Tuning a nanobody against a bleomycin resistance protein

An arginine set among acidic side chains marks this site on a bleomycin resistance protein from Bacteroidota. Beside it lie a helix and a stretch carrying two lysines. Every structure and outcome here is a computer prediction, and none has been tested by experiment.

Target: MLQTAIPILASLNAEETIQFYTEKLGFTSVANWDGYLIFNRDNITIHLWPTDDPEIPKNTGCYINVTEVDKLYAEYTPKGVVHPNGKLKDMPWRRRQFSILDNNGNIIHFGEDILGAV

Starting nanobody: EVQLVESGGGLVQPGGSLRLSCAASGVSSSNSFMGWFRQAPGKGREFVATHTITARRDRTNYADSVKGRFTISRDNAGNSVYLQMNSLRAEDTAVYYCLFEDLDDYYDDYSYDYWGQGTQVTVSS

This is the structural model for those sequences.
């Protein structure tokens, strides 16, 4: 039986990415293996592989299921990371979500099931 | 043009209370993200309390450090937001900022956030 999935995104600079994910997104840096990065926050693990092609991160992203999405949005708003077209919104497919853009250009969506929201 | 006017800051002793006000003009209340953020000296700006309105519902949220002590509210007739701060502690000393964000702006490459100029809250014996 399947257990979990770990998104693998792309990193253009390990030191800048570590700073961004820890200081802006509240992740813990777990590993840096020659620029291959591993971060944890809550029950989520994210990997990033090193690339020098800036177009790769621009086309890479993931979707993360969350609880209390409005509270996470409030945490990220003063960090300046919310994607300008990814503001907090109730989507037609019954998800309440927003999006951030990381320092490399990867897009990360955070969504909560509307039926479970208060 | 959106304008935010903050008031109600000041000097207060530990355990005291303050009420912050943010009057917003030029805004719609149909889909909005409004609230209070604070910045202590040498720190980044952090979330305190927010009130989100969407077509389907509204929500309030509090930072864990203020839950049970602070209450966000909104007047029914206008786009004014209030923060009642009770049981104040020295750690609550910061500049408090009001924020407004229009959640309906899907067509602009950049949504603009409106911040007030801030109001100083100082908790000291």
């Amino acid at each position: 039986m399947l257990q979990t999935a770990i998104p693998i995104l792309a990193s253009l600079n390990a030191e800048e990415t570590i700073q961004f994910y820890t200081e802006k997104l509240g992740f813990t840096s777990v590993a840096n293996w020659d620029g291959y990065l591993i971060f944890n926050r809550d029950n989520i693990t994210i990997h990033l592989w090193p690339t020098d092609d800036p177009e790769i991160p621009k086309n890479t992203g993931c979707y993360i299921n969350v609880t209390e999405v409005d509270k996470l949005y409030a945490e990220y708003t003063p960090k300046g990371v919310v994607h300008p077209n990814g503001k907090l919104k109730d989507m037609p497919w019954r998800r309440r979500q927003f999006s951030i853009l990381d320092n490399n250009g990867n897009i990360i969506h955070f969504g909560e099931d509307i039926l479970g929201a208060v | 043009e959106v304008q935010l006017v903050e008031s109600g800051g000041g000097l207060v002793q530990p355990g005291g209370s303050l009420r912050l006000s943010c009057a917003a003009s030029g805004v719609s209340s149909s889909n909005s993200f409004m609230g209070w953020f604070r910045q202590a000296p040498g720190k980044g700006r952090e979330f305190v309390a927010t009130h989100t309105i969407t077509a389907r519902r509204d929500r309030t949220n509090y930072a864990d450090s203020v839950k049970g002590r602070f209450t966000i509210s909104r007047d029914n007739a206008g786009n004014s937001v209030y923060l009642q701060m009770n049981s104040l502690r020295a750690e609550d000393t910061a500049v408090y900022y009001c924020l407004f964000e229009d959640l309906d702006d899907y067509y602009d490459d950049y949504s603009y956030d409106y911040w007030g100029q801030g109001t100083q809250v100082t908790v000291s014996s």

Numbering is sequential along each chain, with no antibody scheme. The arginine is target R96, near D70, D90 and E112. The nanobody meets this patch with its CDR2 loop, the helix with CDR1 and framework residues, and target K87 and K89 with CDR3. Each step makes swaps in the baseline, the best binder so far.

Step 1. In CDR2, binder T50 grazes target A74, and binder T54 hydrogen-bonds to target D90 and R96. Is this binder improved by T50S with T54I? Result: It appears not; predicted binding worsens greatly. No reliable complex emerges. Isoleucine has no hydroxyl to offer the two charged partners, a plausible cause, though T50S may contribute.

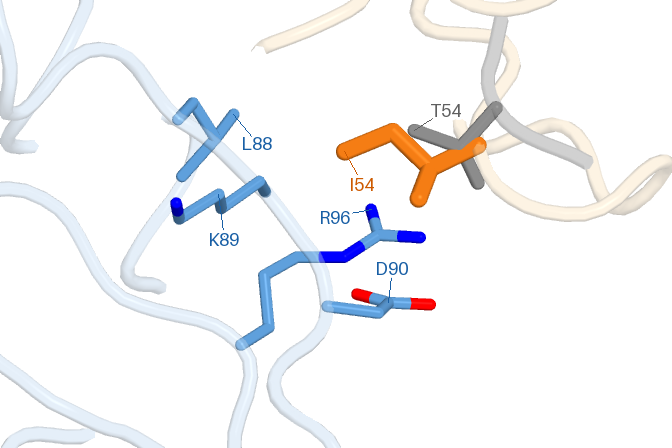
T54I beside target L88, K89, D90 and R96, with the old side chain gray, the new one orange and the target's residues blue. In every panel, a dashed line is a polar contact in that particular model; a bond that most other predictions lack is treated as absent in the text.

Step 2. In CDR3, binder E101 hydrogen-bonds to target Y73 and forms a salt bridge with K87. Binder Y106 rests on target K89, and binder D109 brushes target P84. Do E101K, Y106V and D109E favour or disfavour binding? Result: They strongly disfavour predicted binding. The binder's placement becomes uncertain. Reversing the charge facing target K87 may replace attraction with repulsion, but the swaps cannot be separated.

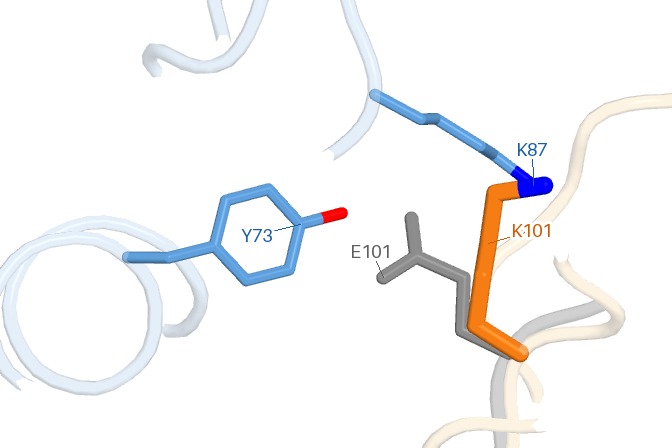
E101K, laid onto the earlier pose, near target Y73 and K87.

Step 3. Binder F33, in CDR1, lies against Y73 and A74 of the target helix, and binder L99, in CDR3, just reaches target T77. What do F33L and L99T do to the strength of the complex? Result: They are predicted to weaken it greatly. No dependable arrangement is found. Both side chains shrink, perhaps leaving too little nonpolar surface against the helix.

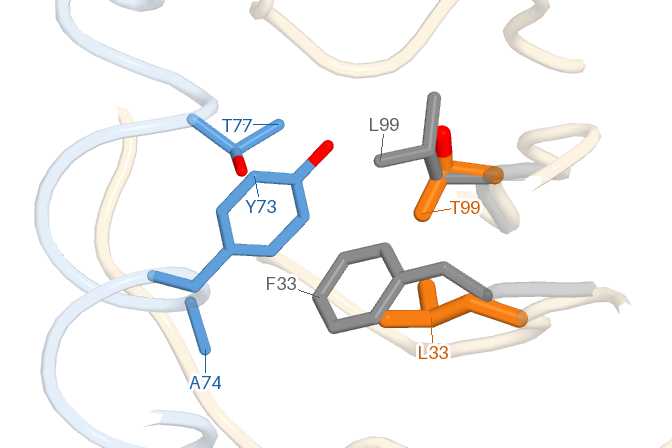
F33L and L99T, laid onto the earlier pose, with target Y73, A74 and T77.

Step 4. Binder F33 still covers target Y73 and A74, while binder Y112, in CDR3, skims target K87. Would F33Y with Y112N be a setback? Result: Yes, modelled binding worsens sharply. The docking is unresolved. The added hydroxyl may fit poorly against the helix, or losing the CDR3 ring may matter.

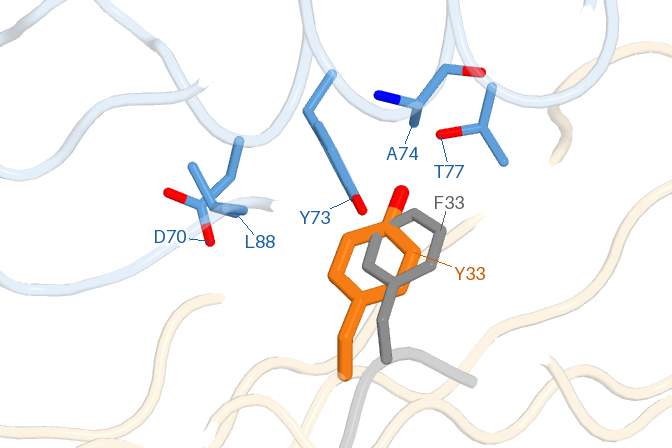
F33Y among target D70, Y73, A74, T77 and L88.

Step 5. F33T replaces that same ring over target Y73 and A74, and D102Q alters a CDR3 residue at the edge of target K87. Could you say whether the pair is favourable? Result: No, it is predicted to be very unfavourable. No trustworthy complex appears. Threonine is probably too small to cover the helix, though the glutamine's part is unknown.

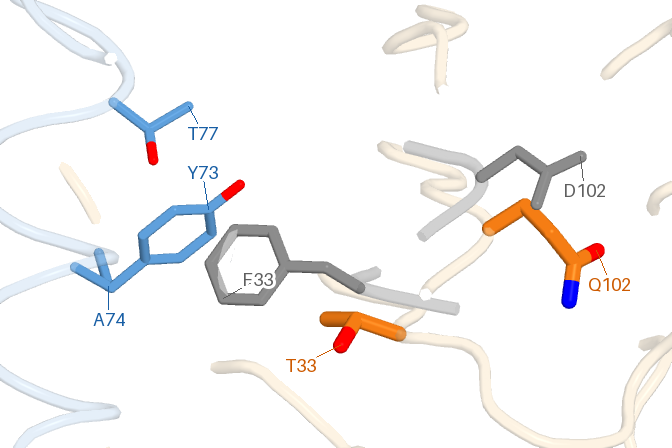
F33T and D102Q, shown with target Y73, A74 and T77.

Step 6. Binder R59, in CDR2, forms salt bridges with target D70 and E112, despite sitting near positive R96. Binder S111 hydrogen-bonds to target K87 and the backbone of P84. Is the R59H, S111E variant affinity-enhancing, affinity-reducing or neutral? Result: Strongly affinity-reducing, as computed. The binder finds no clear seat. Histidine, short and mostly uncharged, is unlikely to bridge both acids, and S111E may also disturb its own contacts.

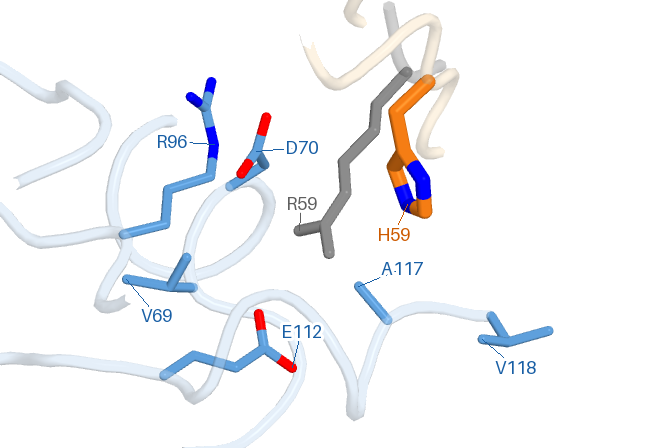
R59H with target V69, D70, R96, E112, A117 and V118.

Step 7. Binder R57, in CDR2, lightly touches target D90 and I114. Binder R59 pairs with target D70 and E112, and binder E101 with target Y73 and K87. Do R57D, R59W and E101Q improve the binder? Result: It appears not; predicted binding falls steeply. The complex is poorly defined. Removing the charges behind the salt bridges at two places is a likely explanation.

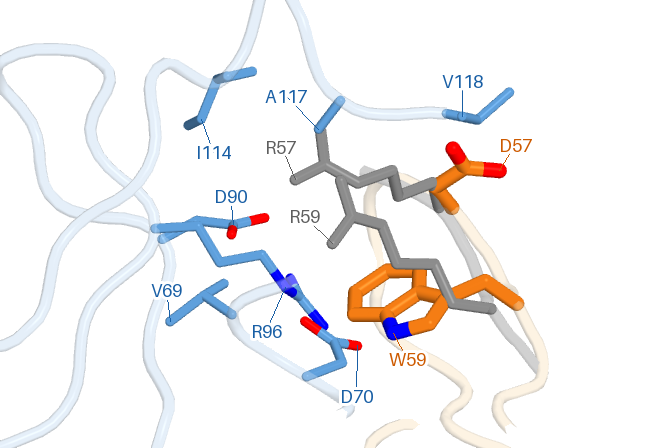
R59W and R57D, laid onto the earlier pose, with target V69, D70, D90, R96, I114, A117 and V118.

Step 8. Binder T54 hydrogen-bonds to target D90 and R96, and binder D113, in CDR3, grazes target T77. Do T54S and D113R favour or disfavour binding? Result: They favour predicted binding and enter the baseline. Binder S54 only brushes its partners, while R113 lightly reaches target Y73, T77 and V82. Binder F37 gains contact with target T77, Y112 with target K87, and Y110 with the backbone of target V82, although binder E101 loses its salt bridge. The gain may reflect a resettling of CDR3, but neither swap is tested alone.

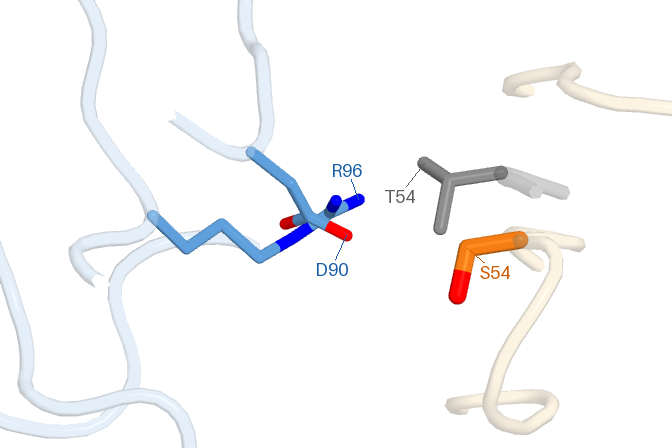
T54S beside target D90 and R96.

Step 9. In CDR3, binder D104 skims target K87, and Y107 skims target P84, N85 and K87. Binder Y110 leans on target P84 and hydrogen-bonds to the backbone of V82. What do D104S, Y107E and Y110F do to the complex's strength? Result: Nothing notable in the prediction, so the baseline stays. Binder F110 keeps the proline contact without the hydrogen bond, and E107 still grazes target K87. The backbones of binder S104 and D102 now bond to that lysine, perhaps offsetting the loss.

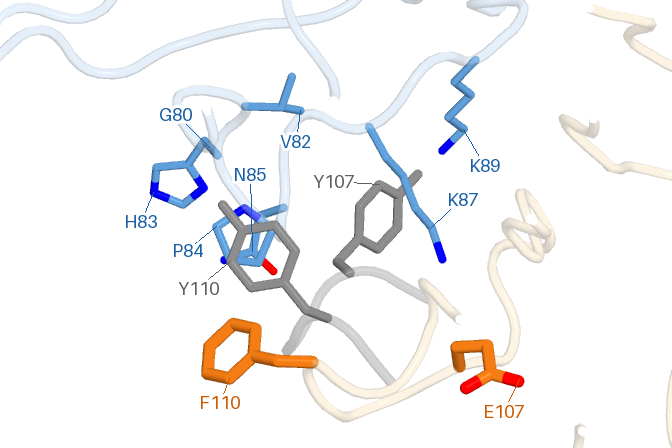
Y110F and Y107E with target G80, V82, H83, P84, N85, K87 and K89.

Step 10. Target D70 takes a hydrogen bond from binder T52 and a salt bridge from binder R59, both in CDR2. Would T52D with R59K be a step backward? Result: Yes, expected binding worsens greatly. No convincing placement remains. The new aspartate probably repels target D70, and lysine, though positive, lacks arginine's broad hydrogen-bonding head.

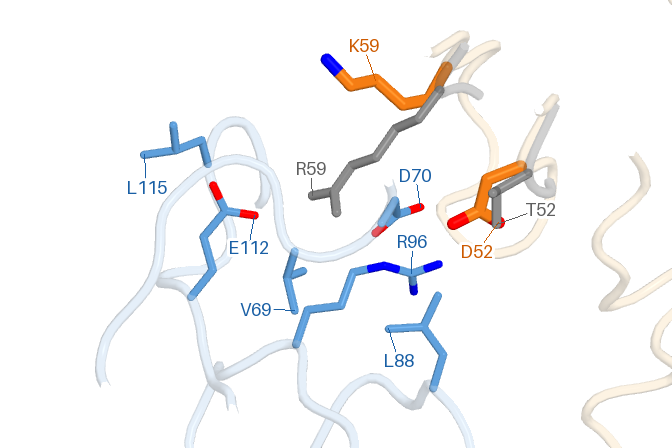
R59K and T52D, laid onto the earlier pose, with target V69, D70, L88, R96, E112 and L115.

Step 11. Binder D102 lies at the fringe of target K87, and binder Y112 presses against that lysine. Are D102S and Y112W a favourable change? Result: Yes, they are predicted to be favourable, and both join the baseline. Binder S102 bonds to target K87 through its backbone, and W112 covers both P84 and K87, while binder Y110 lets go. The larger ring plausibly suits the proline and the lysine's nonpolar stem, though the credit is shared.

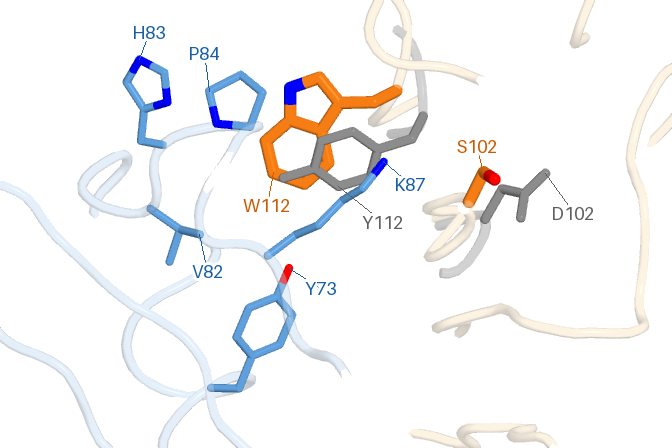
Y112W and D102S with target Y73, V82, H83, P84 and K87.

Step 12. Binder Y110 and S111, in CDR3, now make no lasting contact with the target. How would you classify the Y110E, S111K variant? Result: Affinity-reducing, by prediction. Neither new side chain holds onto the target, so the contacts do not explain the loss.

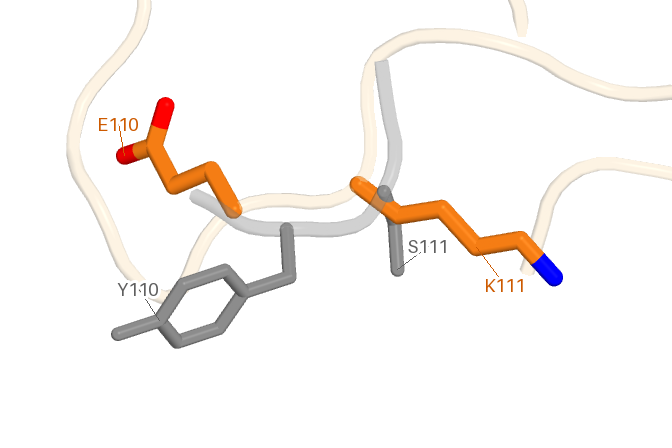
Y110E and S111K, with the old binder laid onto the new pose and no target residue close enough to draw.

Step 13. Binder F33 sits on target Y73 and A74, and binder R57 now hydrogen-bonds to the backbone of target I114. Is the binder improved by F33L with R57F? Result: It appears not; predicted binding hardly changes, and the baseline stays. Binder L33 keeps only target Y73, while F57 spreads over target D90, R96, I114 and A117. Binder T50 and F47 also gain helix contacts. Leucine is thus tolerated here, so step 3 may owe its outcome to L99T or to lacking this compensation.

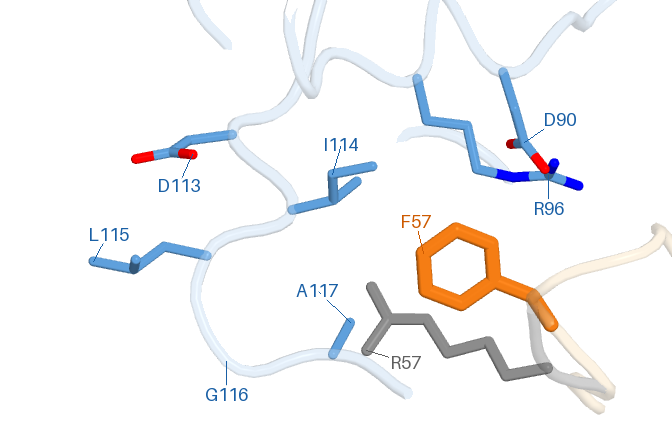
R57F with target D90, R96, D113, I114, L115, G116 and A117.

Step 14. Binder E101 nestles against target Y73 and hydrogen-bonds to it, the S102 backbone bonds to target K87, and D105 forms a salt bridge with target K89. Do E101Y, S102T and D105E favour or disfavour binding? Result: They heavily disfavour modelled binding. The fit becomes indeterminate. Tyrosine is the most drastic swap, and all three variants lacking binder E101 have fared badly, suggesting that the glutamate matters.

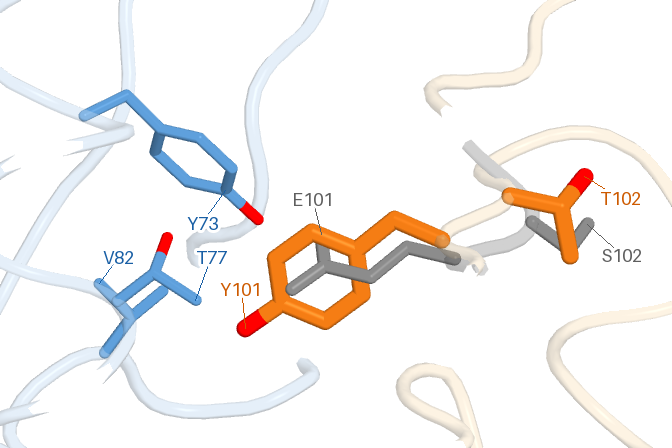
E101Y and S102T, laid onto the earlier pose, with target Y73, T77 and V82.

Step 15. Binder T52 hydrogen-bonds to target D70, and binder W112 covers target P84 and K87. What do T52N and W112I do to the complex? Result: They are predicted to weaken it. Binder N52 preserves the hydrogen bond, but I112 loses steady contact. That points toward the missing ring as the cause.

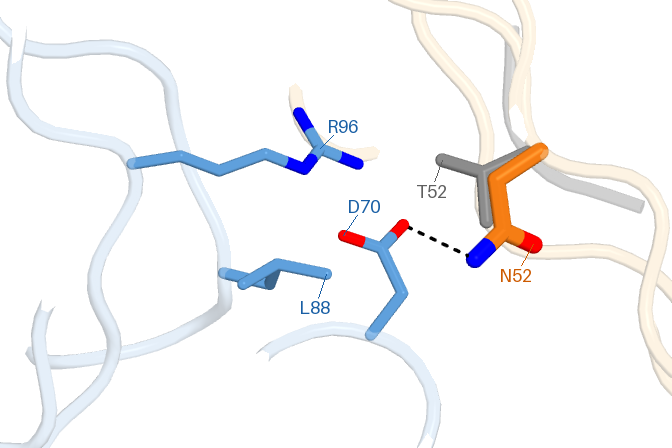
T52N near target D70, L88 and R96.

Step 16. Binder R59 bridges target D70 and E112 and lies along R96, while binder L99 brushes target T77. Would R59T with L99N be a step backward? Result: Yes, computed binding worsens severely. No credible complex forms. Threonine cannot make the salt bridges, and asparagine puts a polar group by the helix; either could be responsible.

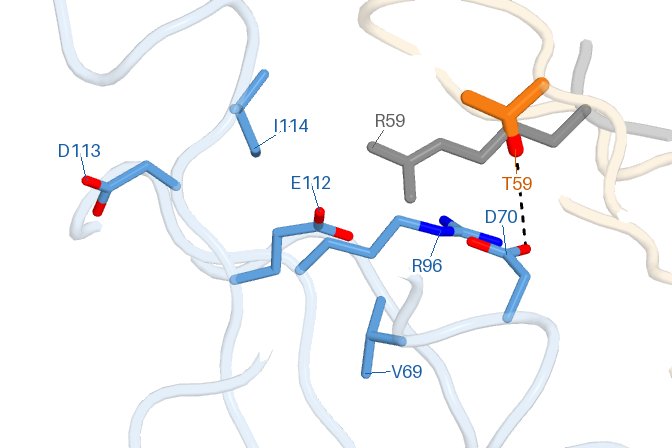
R59T with target V69, D70, R96, E112, D113 and I114.

Step 17. In CDR2, binder S54 grazes target D90 and R96, A55 has no steady partner, and R57 bonds to the backbone of target I114. Could you say whether S54T, A55R and R57S are favourable? Result: Yes, favourable as predicted, and all three enter the baseline. The restored binder T54 hydrogen-bonds to target D90 and R96, S57 adds a bond to R96, and R55 makes no lasting contact. Small hydroxyl side chains seem to suit this charged pair, which suggests that step 8 gained despite T54S.

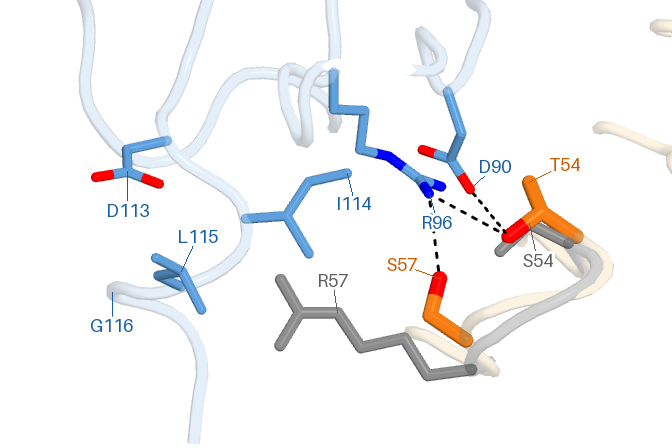
S54T and R57S with target D90, R96, D113, I114, L115 and G116.

Step 18. Binder S57 hydrogen-bonds to target R96, and binder R113 rests on target T77. Is the S57G, R113M variant affinity-enhancing, affinity-reducing or neutral? Result: Strongly affinity-reducing, in the prediction. Binder M113 keeps the T77 contact, but G57 loses its hold and T54 loses both hydrogen bonds. A new salt bridge from binder R56 to target D90 does not compensate. Glycine probably loosens CDR2, although R113M may contribute.

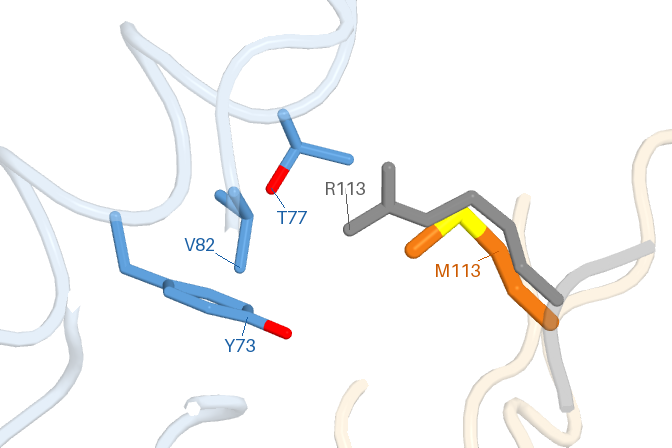
R113M with target Y73, T77 and V82.

The best design is the baseline from step 17, carrying A55R, R57S, D102S, Y112W and D113R. It is predicted to bind far better than the start, with a confidently modelled interface.

Final nanobody: EVQLVESGGGLVQPGGSLRLSCAASGVSSSNSFMGWFRQAPGKGREFVATHTITRRSDRTNYADSVKGRFTISRDNAGNSVYLQMNSLRAEDTAVYYCLFESLDDYYDDYSWRYWGQGTQVTVSS

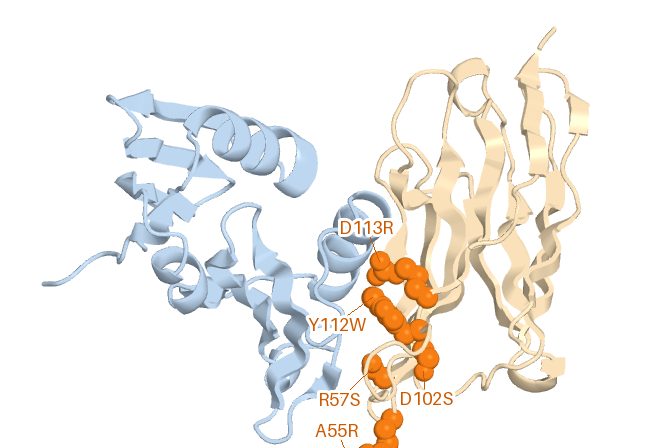
The final complex, target pale blue and binder pale orange, with side chains that differ from the start as orange spheres.

What does this target want? At its charged patch, the predictions favor arginine at binder 59 for target D70 and E112, a neutral hydrogen-bond donor at 52 for D70, and small hydroxyl side chains at 54 and 57 around D90 and R96. Along the helix, they favor nonpolar cover from binder F33, F37, F47 and L99, with glutamate at 101 for target Y73 and arginine at 113 beside T77. Farther along, they favor tryptophan at binder 112 over target P84 and K87, backbone hydrogen bonds to K87, and binder D105 opposite K89.

Because every step combines swaps, the cautions are inferences. The predictions argue against replacing binder R59 or E101, putting an acid at 52, adding polarity at 33 or 99, using isoleucine at 54 or glycine at 57, and removing the ring at 112.